Variants of a minibinder against a DNA gyrase inhibitor

Our target is a DNA gyrase inhibitor from the Erwiniaceae. The site we are looking at combines the face of a helix, aromatic side chains on nearby strands, and loops rich in small and polar residues.

The target sequence: MNVEIQQREASKIAGFHLVGPWEVTAPEGFAKLVAWTTKHQLIGPWMAVYHGNPQVVPAQQLEIQTVIGVPTDFELPEESEGVSLDELAAGTYARALVHVSDGDFAKPWIALFSEWLPDSGYTLAEGPCFDNYLNDGSQSGEWDIELYIPVNKAE

The starting binder, 73 residues long: SPFDGFVRFLENYVQYLLRKAEDYEDEDEEMSDYYYNAAVRILEILIEIFEENGFPDEAEIFENLLREARRER

A model of the two together, with the target as the first chain:
Amino acid sequence: MNVEIQQREASKIAGFHLVGPWEVTAPEGFAKLVAWTTKHQLIGPWMAVYHGNPQVVPAQQLEIQTVIGVPTDFELPEESEGVSLDELAAGTYARALVHVSDGDFAKPWIALFSEWLPDSGYTLAEGPCFDNYLNDGSQSGEWDIELYIPVNKAE
Amino acid sequence: SPFDGFVRFLENYVQYLLRKAEDYEDEDEEMSDYYYNAAVRILEILIEIFEENGFPDEAEIFENLLREARRER
């Protein structure tokens, strides 16, 4: 797993906030996002933002945002029902560049938390984890994705 | 377009769930039912979203997948 420690500045996001099992709310949220962004011809980095620890939070209470990154001065267009503005916090993140070719987008997350993080010299910090889709792998089945988790140095 | 890419991403994700349901069919019926029911629920949600937002061609993609999934179960 290719992991780099990165300092990020705060960045603005726009999209949908859903509550429930991520297996359902992620595809639901992305469908809403694609419909909204197409209607308004909006462009930006596509991300899923995951709130809460699925190991301890009941699935029905898990939260996800399906969003695009937007400029600081971005304003919602008219007819943006259900869309909210938010911010990804500034901080120190572990960035994993991963490749998905079998449709299992959860497997790299499991590897990051179970294989990399325990022996990394870092601990999980407060805040959501998120991914960023770097290419359109729809035709090839091959996706390049950045995974981000907020971290503190374990010293 | 980004739109077409993400519609196909959603299609591929549903097909992945249906393949997992098939893979477990003779090995673990409970897991097979889990993946099948997840796929069906997601398909119903996606059809509704695309119809309500004026994307009937995209809704039809998922309607066809839903019919196929139910026929093969």
């Amino acid at each position: 797993m290719n992991v780099e420690i990165q300092q990020r500045e705060a960045s603005k996001i726009a999209g949908f906030h859903l509550v429930g099992p991520w297996e359902v709310t992620a595809p639901e949220g992305f469908a809403k996002l694609v419909a909204w962004t197409t209607k308004h011809q909006l462009i930006g980095p596509w991300m899923a933002v995951y709130h809460g620890n699925p190991q301890v939070v009941p699935a029905q209470q898990l939260e996800i945002q399906t969003v695009i990154g937007v400029p600081t001065d971005f304003e919602l267009p008219e007819e943006s029902e259900g869309v909210s503005l938010d911010e990804l916090a500034a901080g120190t993140y572990a960035r994993a560049l991963v490749h998905v070719s079998d449709g299992d987008f959860a497997k790299p997350w499991i590897a990051l938390f179970s294989e990399w993080l325990p022996d990394s010299g870092y601990t999980l910090a407060e805040g959501p984890c998120f991914d960023n889709y770097l290419n359109d792998g729809s035709q090839s089945g091959e996706w390049d994705i950045e995974l981000y988790i907020p971290v503190n140095k374990a010293e | 377009s980004p739109f077409d890419g993400f519609v196909r991403f959603l299609e591929n994700y549903v097909q992945y769930l249906l393949r997992k349901a098939e893979d477990y069919e003779d090995e673990d019926e409970e897991m097979s039912d889990y993946y099948y029911n997840a796929a069906v629920r997601i398909l119903e949600i996606l059809i509704e979203i695309f119809e309500e937002n004026g994307f009937p061609d995209e809704a039809e993609i998922f309607e066809n997948l839903l019919r196929e999934a139910r026929r093969e179960r």

Every structure and outcome here is a computed prediction, and none comes from an assay. We compare each trial with the parent, meaning the best design up to that point. Edits are always in the binder.

1. Phe3Leu/Tyr13Leu is likely a setback. In the parent's first helix, Phe3 rests on target Val34 and Thr38, while Tyr13 lies against target Pro27 and hydrogen-bonds to the backbone of target Glu23. A leucine side chain cannot make that bond, but the variant has no reliable pose, and we cannot separate the edits.

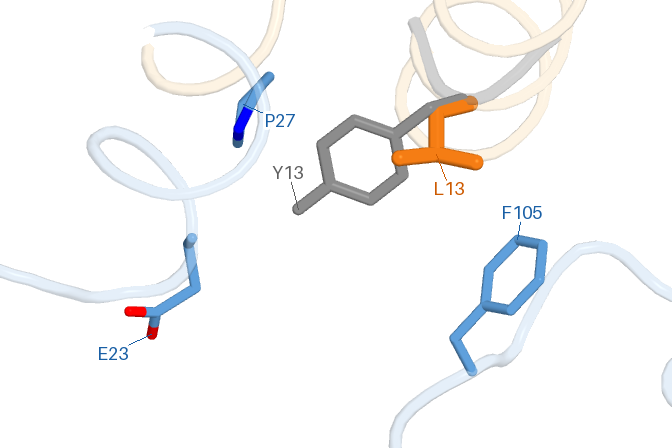
Tyr13Leu laid onto the parent's pose, with the old side chain gray, the new one orange, and target Glu23, Pro27 and Phe105 blue. Here and below, any dashes link polar atoms that lie close in one sampled model; some don't hold up in repeat predictions, and the text doesn't count them.

2. If we make Tyr16Thr/Ile42Phe/Ile45Tyr, binding is likely to be far poorer. The parent's Tyr16 reaches target Gly103 and Asp104. On its second helix, Ile42 covers target Val24 and Pro27, and Ile45 meets target Glu28. Threonine may fall short and the rings may crowd the target helix, though the variant cannot be placed with confidence.

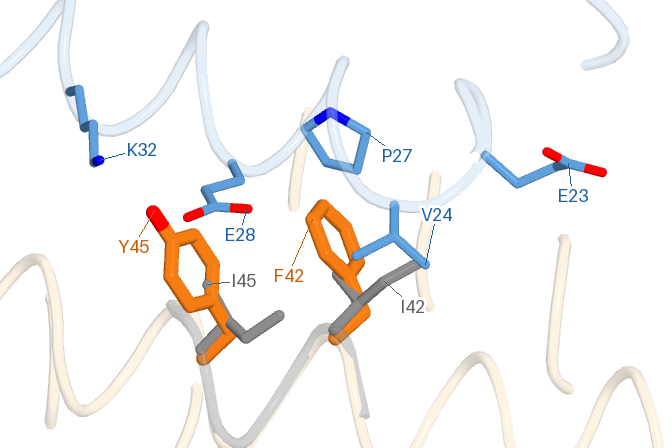
Ile42Phe/Ile45Tyr laid onto the parent's pose, beside target Glu23, Val24, Pro27, Glu28 and Lys32.

3. The Phe6Lys/Ile49Asp change seems to hurt. The parent's Phe6 sits among target Phe30, Val34 and Trp46, and its Ile49 against target Glu28, Ala31 and Lys32. No dependable pose emerges. Burying charge is a plausible cost, but we cannot assign it to either position.

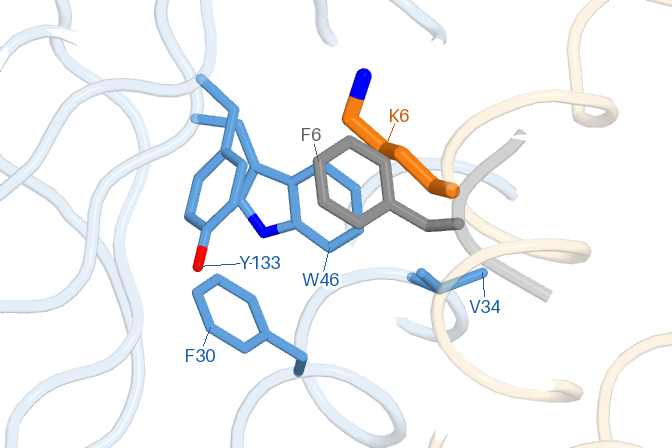
Phe6Lys with target Phe30, Val34, Trp46 and Tyr133.

4. For the Phe6Glu variant, predicted affinity stays about level. Glutamate still touches target Val34 and Trp46 but leaves target Phe30, and binder Arg41 parts from target Val24. The contacts do not explain why so hydrophobic a patch tolerates a charge. We keep the parent.

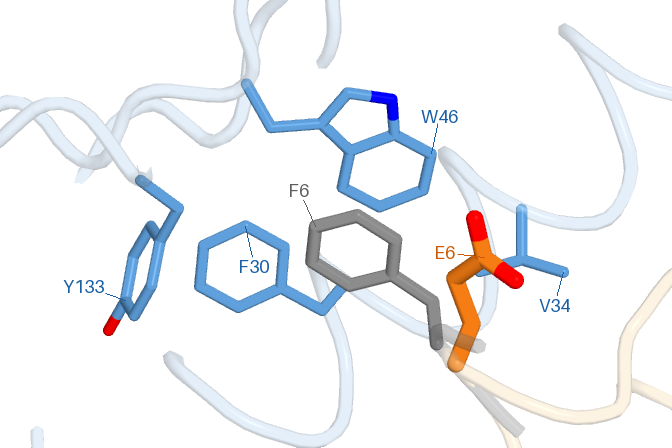
Phe6Glu with target Phe30, Val34, Trp46 and Tyr133.

5. Gly5His/Arg8Tyr/Leu10Tyr is predicted to leave the binder holding less tightly. The parent's Gly5 only grazes target Asp136, Ser138 and Trp143, its Arg8 leans on target Ser138, and its Leu10 fits against target Pro27 and Ala31. The new rings may be too bulky here, although we have no trustworthy pose to check.

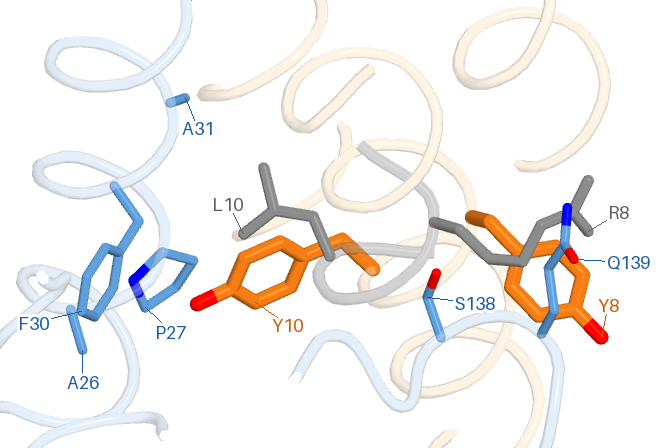
Leu10Tyr and Arg8Tyr near target Pro27, Phe30, Ala31, Ser138 and Gln139.

6. Arg8Asn is likely a wash. Arginine rests against target Ser138, whereas asparagine hydrogen-bonds to that residue's backbone, so one interaction may offset the other. The starting design remains the parent.

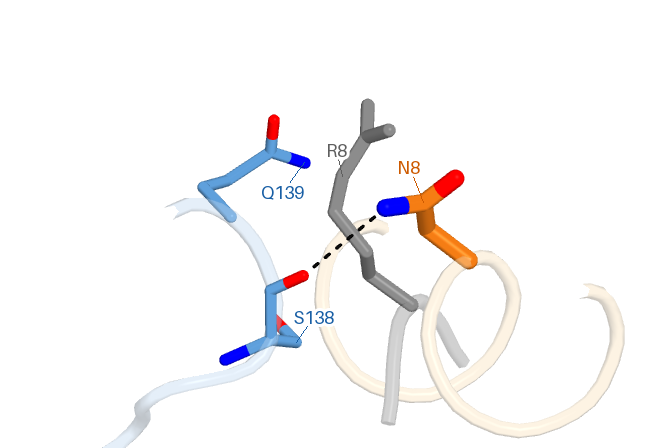
Arg8Asn beside target Ser138 and Gln139.

7. If we make Pro2Arg/Ile45Leu, binding is expected to be better. Pro2 has no steady partner, but the longer Arg2 reaches target Trp46. Leu45 meets target Glu28 as isoleucine does, and binder Arg41 loses target Val24. The added reach may be what helps, though neither edit is tested alone. Both carry forward.

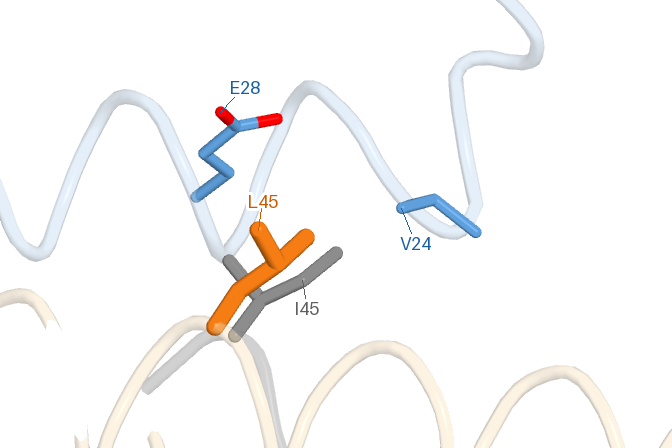
Ile45Leu beside target Val24 and Glu28.

8. The Ala38Leu change seems to help a great deal. Alanine, on the second helix, makes no lasting contact, while leucine reaches target Glu23, plausibly filling a gap. Elsewhere, binder Ser1 and Arg2 gain hydrogen bonds to target Asp136 and the target Tyr133 backbone respectively, and Arg2 also touches that aspartate. Binder Tyr34 loses its bond to target Glu23, and binder Arg8 leaves target Gln139. This is our new parent.

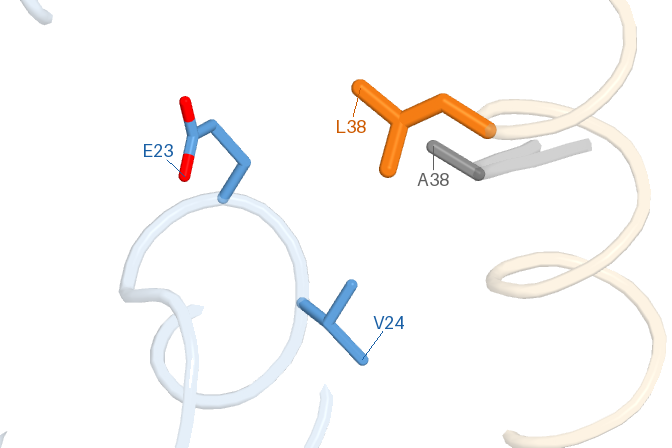
Ala38Leu beside target Glu23 and Val24.

9. For the Phe6Trp/Asn53Met variant, predicted affinity falls. Trp6 keeps the same target neighbours, Phe30, Val34, Trp46 and Tyr133, and Met53 touches target Trp36 as well as Ala35. However, binder Ser1 loses its bond to target Asp136, and binder Arg2 switches from the backbone of target Tyr133 to that of target Gly44. Perhaps the added bulk displaces the binder's amino terminus.

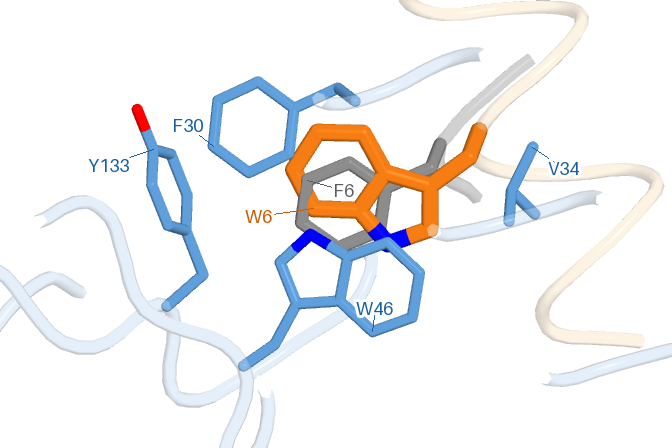
Phe6Trp among target Phe30, Val34, Trp46 and Tyr133.

10. Phe3Leu/Phe9Met/Leu45Ile is predicted to tighten binding. Leu3 keeps target Val34 but gives up Thr38, and the restored Ile45 still meets target Glu28. Met9, like phenylalanine, sits among target Phe30, Phe105, Tyr133 and Trp143. Binder Arg8 gains target Trp143, while binder Arg2 leaves target Asp136. Flexible methionine may fit the aromatic pocket better, but its share is not isolated. All three edits carry forward.

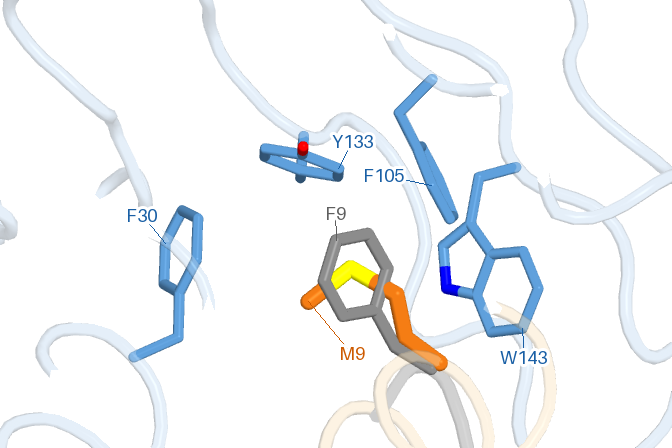
Phe9Met among target Phe30, Phe105, Tyr133 and Trp143.

11. Met9Glu is likely a setback. Of that target pocket, glutamate touches only Trp143, presumably because a carboxylate is costly to bury among rings. Binder Gly5 and Asn12 gain hydrogen bonds to target Ser138, but binder Arg8 loses its bonds to the same loop, and binder Phe6 loses target Tyr133.

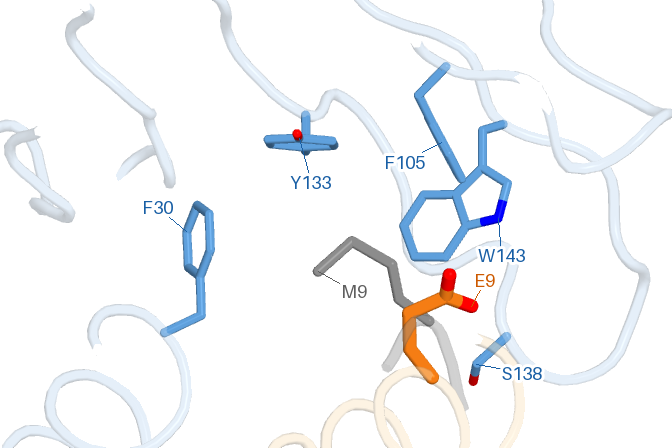
Met9Glu with target Phe30, Phe105, Tyr133, Ser138 and Trp143.

12. If we make Arg2Pro/Leu38Phe/Ile42Leu, binding is expected to be far poorer. Proline still touches target Trp46 but cannot make arginine's bonds to the backbone of target Tyr133 and Asn135. Phe38 spreads from target Glu23 onto Val24, and Leu42 stays on target Pro27. Binder Phe6 and Arg8 also lose contacts, which suggests a wider shift that we cannot trace to one edit.

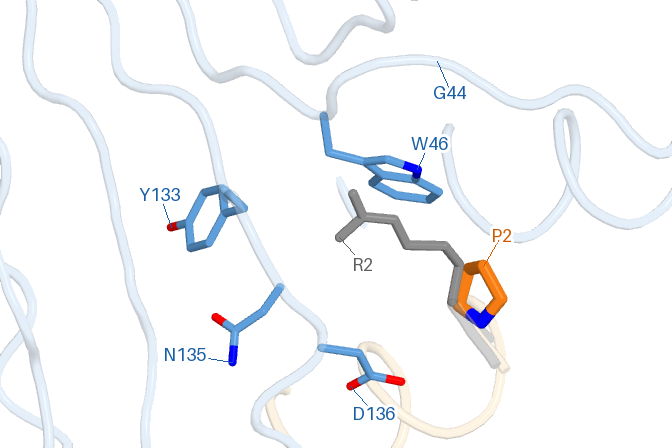
Arg2Pro near target Gly44, Trp46, Tyr133, Asn135 and Asp136.

13. The Arg2Tyr/Ile42Arg/Phe55Met change seems to hurt badly. It replaces the arginine that bonds to the target backbone, puts a charge where Ile42 covers target Pro27, and removes the ring that a binder loop lays on target Ala35 and Thr38. With no convincing pose, any of these could be responsible.

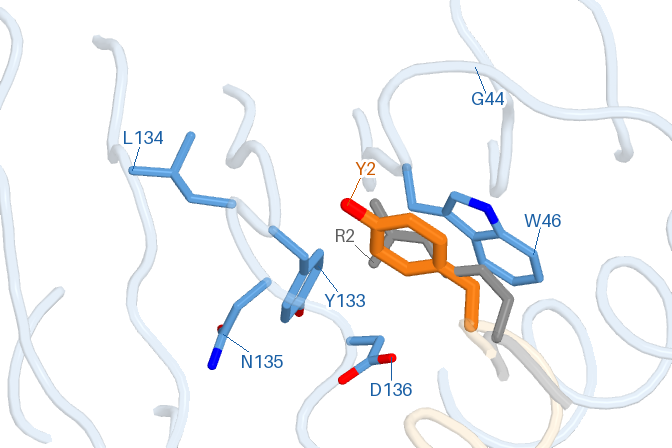
Arg2Tyr near target Trp46, Tyr133, Leu134, Asn135 and Asp136.

14. For the Arg2Tyr/Phe50Met/Phe55Ile variant, computed affinity falls. Tyr2 lies on target Trp46 and Asp136 without arginine's hydrogen bonds. Where Phe50 covers target Ala31 and Val34, methionine only brushes the alanine, and Ile55 keeps target Ala35 but loses Thr38. Thinner coverage of the target helix is a plausible cause.

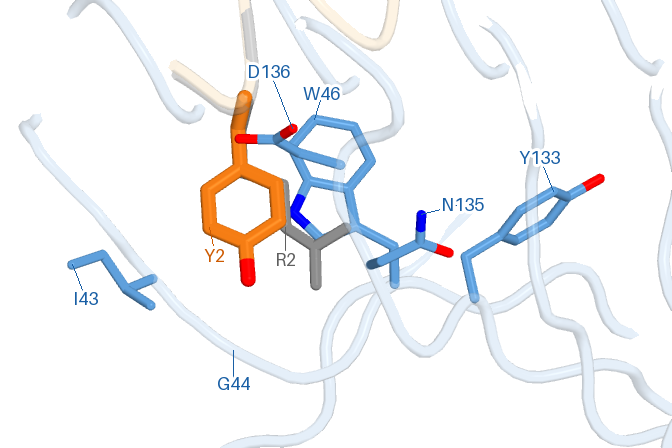
Arg2Tyr near target Ile43, Gly44, Trp46, Tyr133 and Asp136.

15. Arg2Ile/Glu11Lys/Tyr34Arg is predicted to leave the binder holding about as tightly. Ile2 touches target Trp46 and Asp136, binder position 11 has no steady partner either way, and Arg34 gives up only a glancing contact with target Glu23. Arg2's hydrogen bonds disappear, so they seem dispensable, at least in this combination. The parent stays.

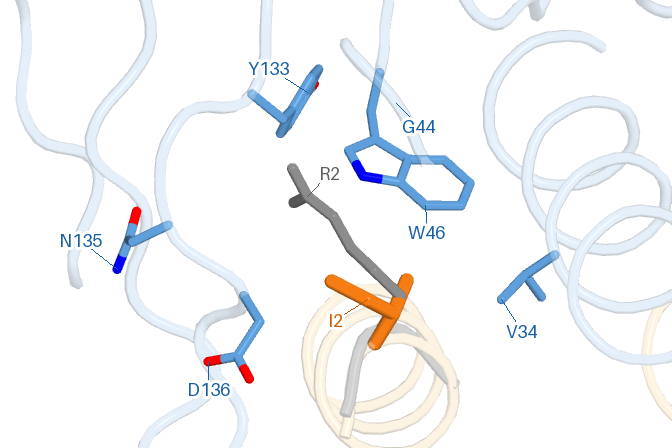
Arg2Ile near target Val34, Trp46, Tyr133, Asn135 and Asp136.

16. Arg2Gln/Tyr16Phe is likely a wash. Glutamine stays against target Trp46 and finds different hydrogen bonds, to target Thr37, Trp46 and the Leu42 backbone. Phe16 still lies on target Gly103 and Asp104 but lacks the hydroxyl that bonds to the aspartate. Neither edit carries forward.

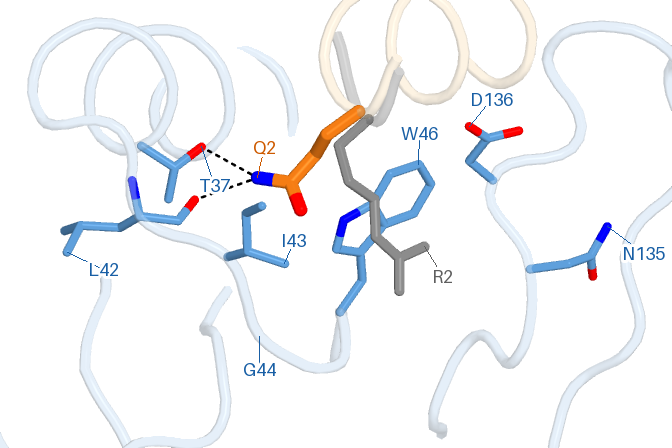
Arg2Gln near target Thr37, Leu42, Trp46 and Asn135.

17. If we make Tyr16Met, predicted binding is comparable. Methionine preserves the contact with target Gly103 and Asp104 without the hydrogen bond, suggesting that neither ring nor hydroxyl is essential there. We keep the parent.

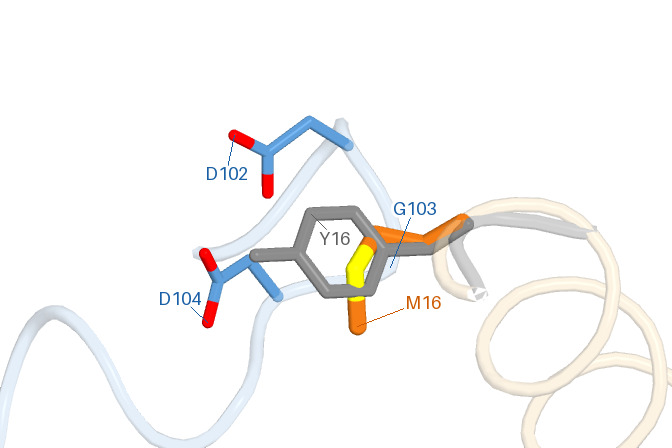
Tyr16Met beside target Asp102, Gly103 and Asp104.

The best design overall comes from trial 10 and differs from the start by Pro2Arg/Phe3Leu/Phe9Met/Ala38Leu. It is predicted to bind far better than the start, with a confidently modelled interface.

Its sequence: SRLDGFVRMLENYVQYLLRKAEDYEDEDEEMSDYYYNLAVRILEILIEIFEENGFPDEAEIFENLLREARRER

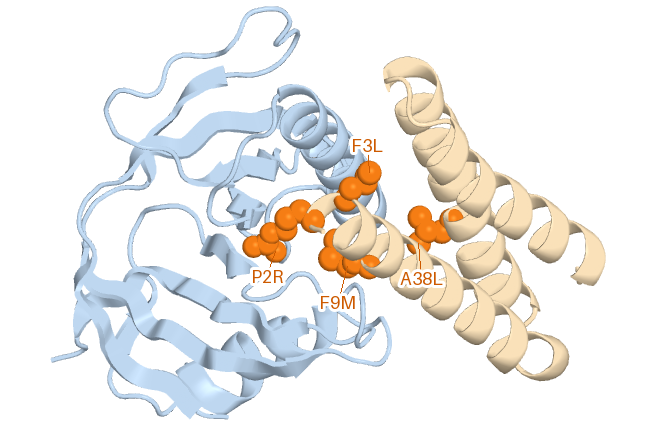
The final complex, with the target pale blue, the binder pale orange, and side chains that differ from the start as orange spheres.

So what does this target want? The predictions favor hydrophobic coverage of its helix and aromatic pocket. The clearest evidence is for leucine at binder position 38, against target Glu23, and for methionine over glutamate at binder position 9. The binder's Phe6, Leu10, Tyr13, Ile42, Ile49, Phe50 and Phe55 make up much of the remaining interface, though most are tested only in combination.

The edges look more forgiving. Binder position 2 accepts arginine, isoleucine or glutamine against target Trp46. Binder position 8 accepts arginine or asparagine in the starting design, and position 16 takes tyrosine, phenylalanine or methionine.

The predictions argue against a negative charge at binder position 9, even though one is tolerated at 6. More tentatively, they discourage replacing the binder's Tyr13, shrinking its rings at 50 and 55, or altering its Ile42, which is changed in every variant that fares far worse.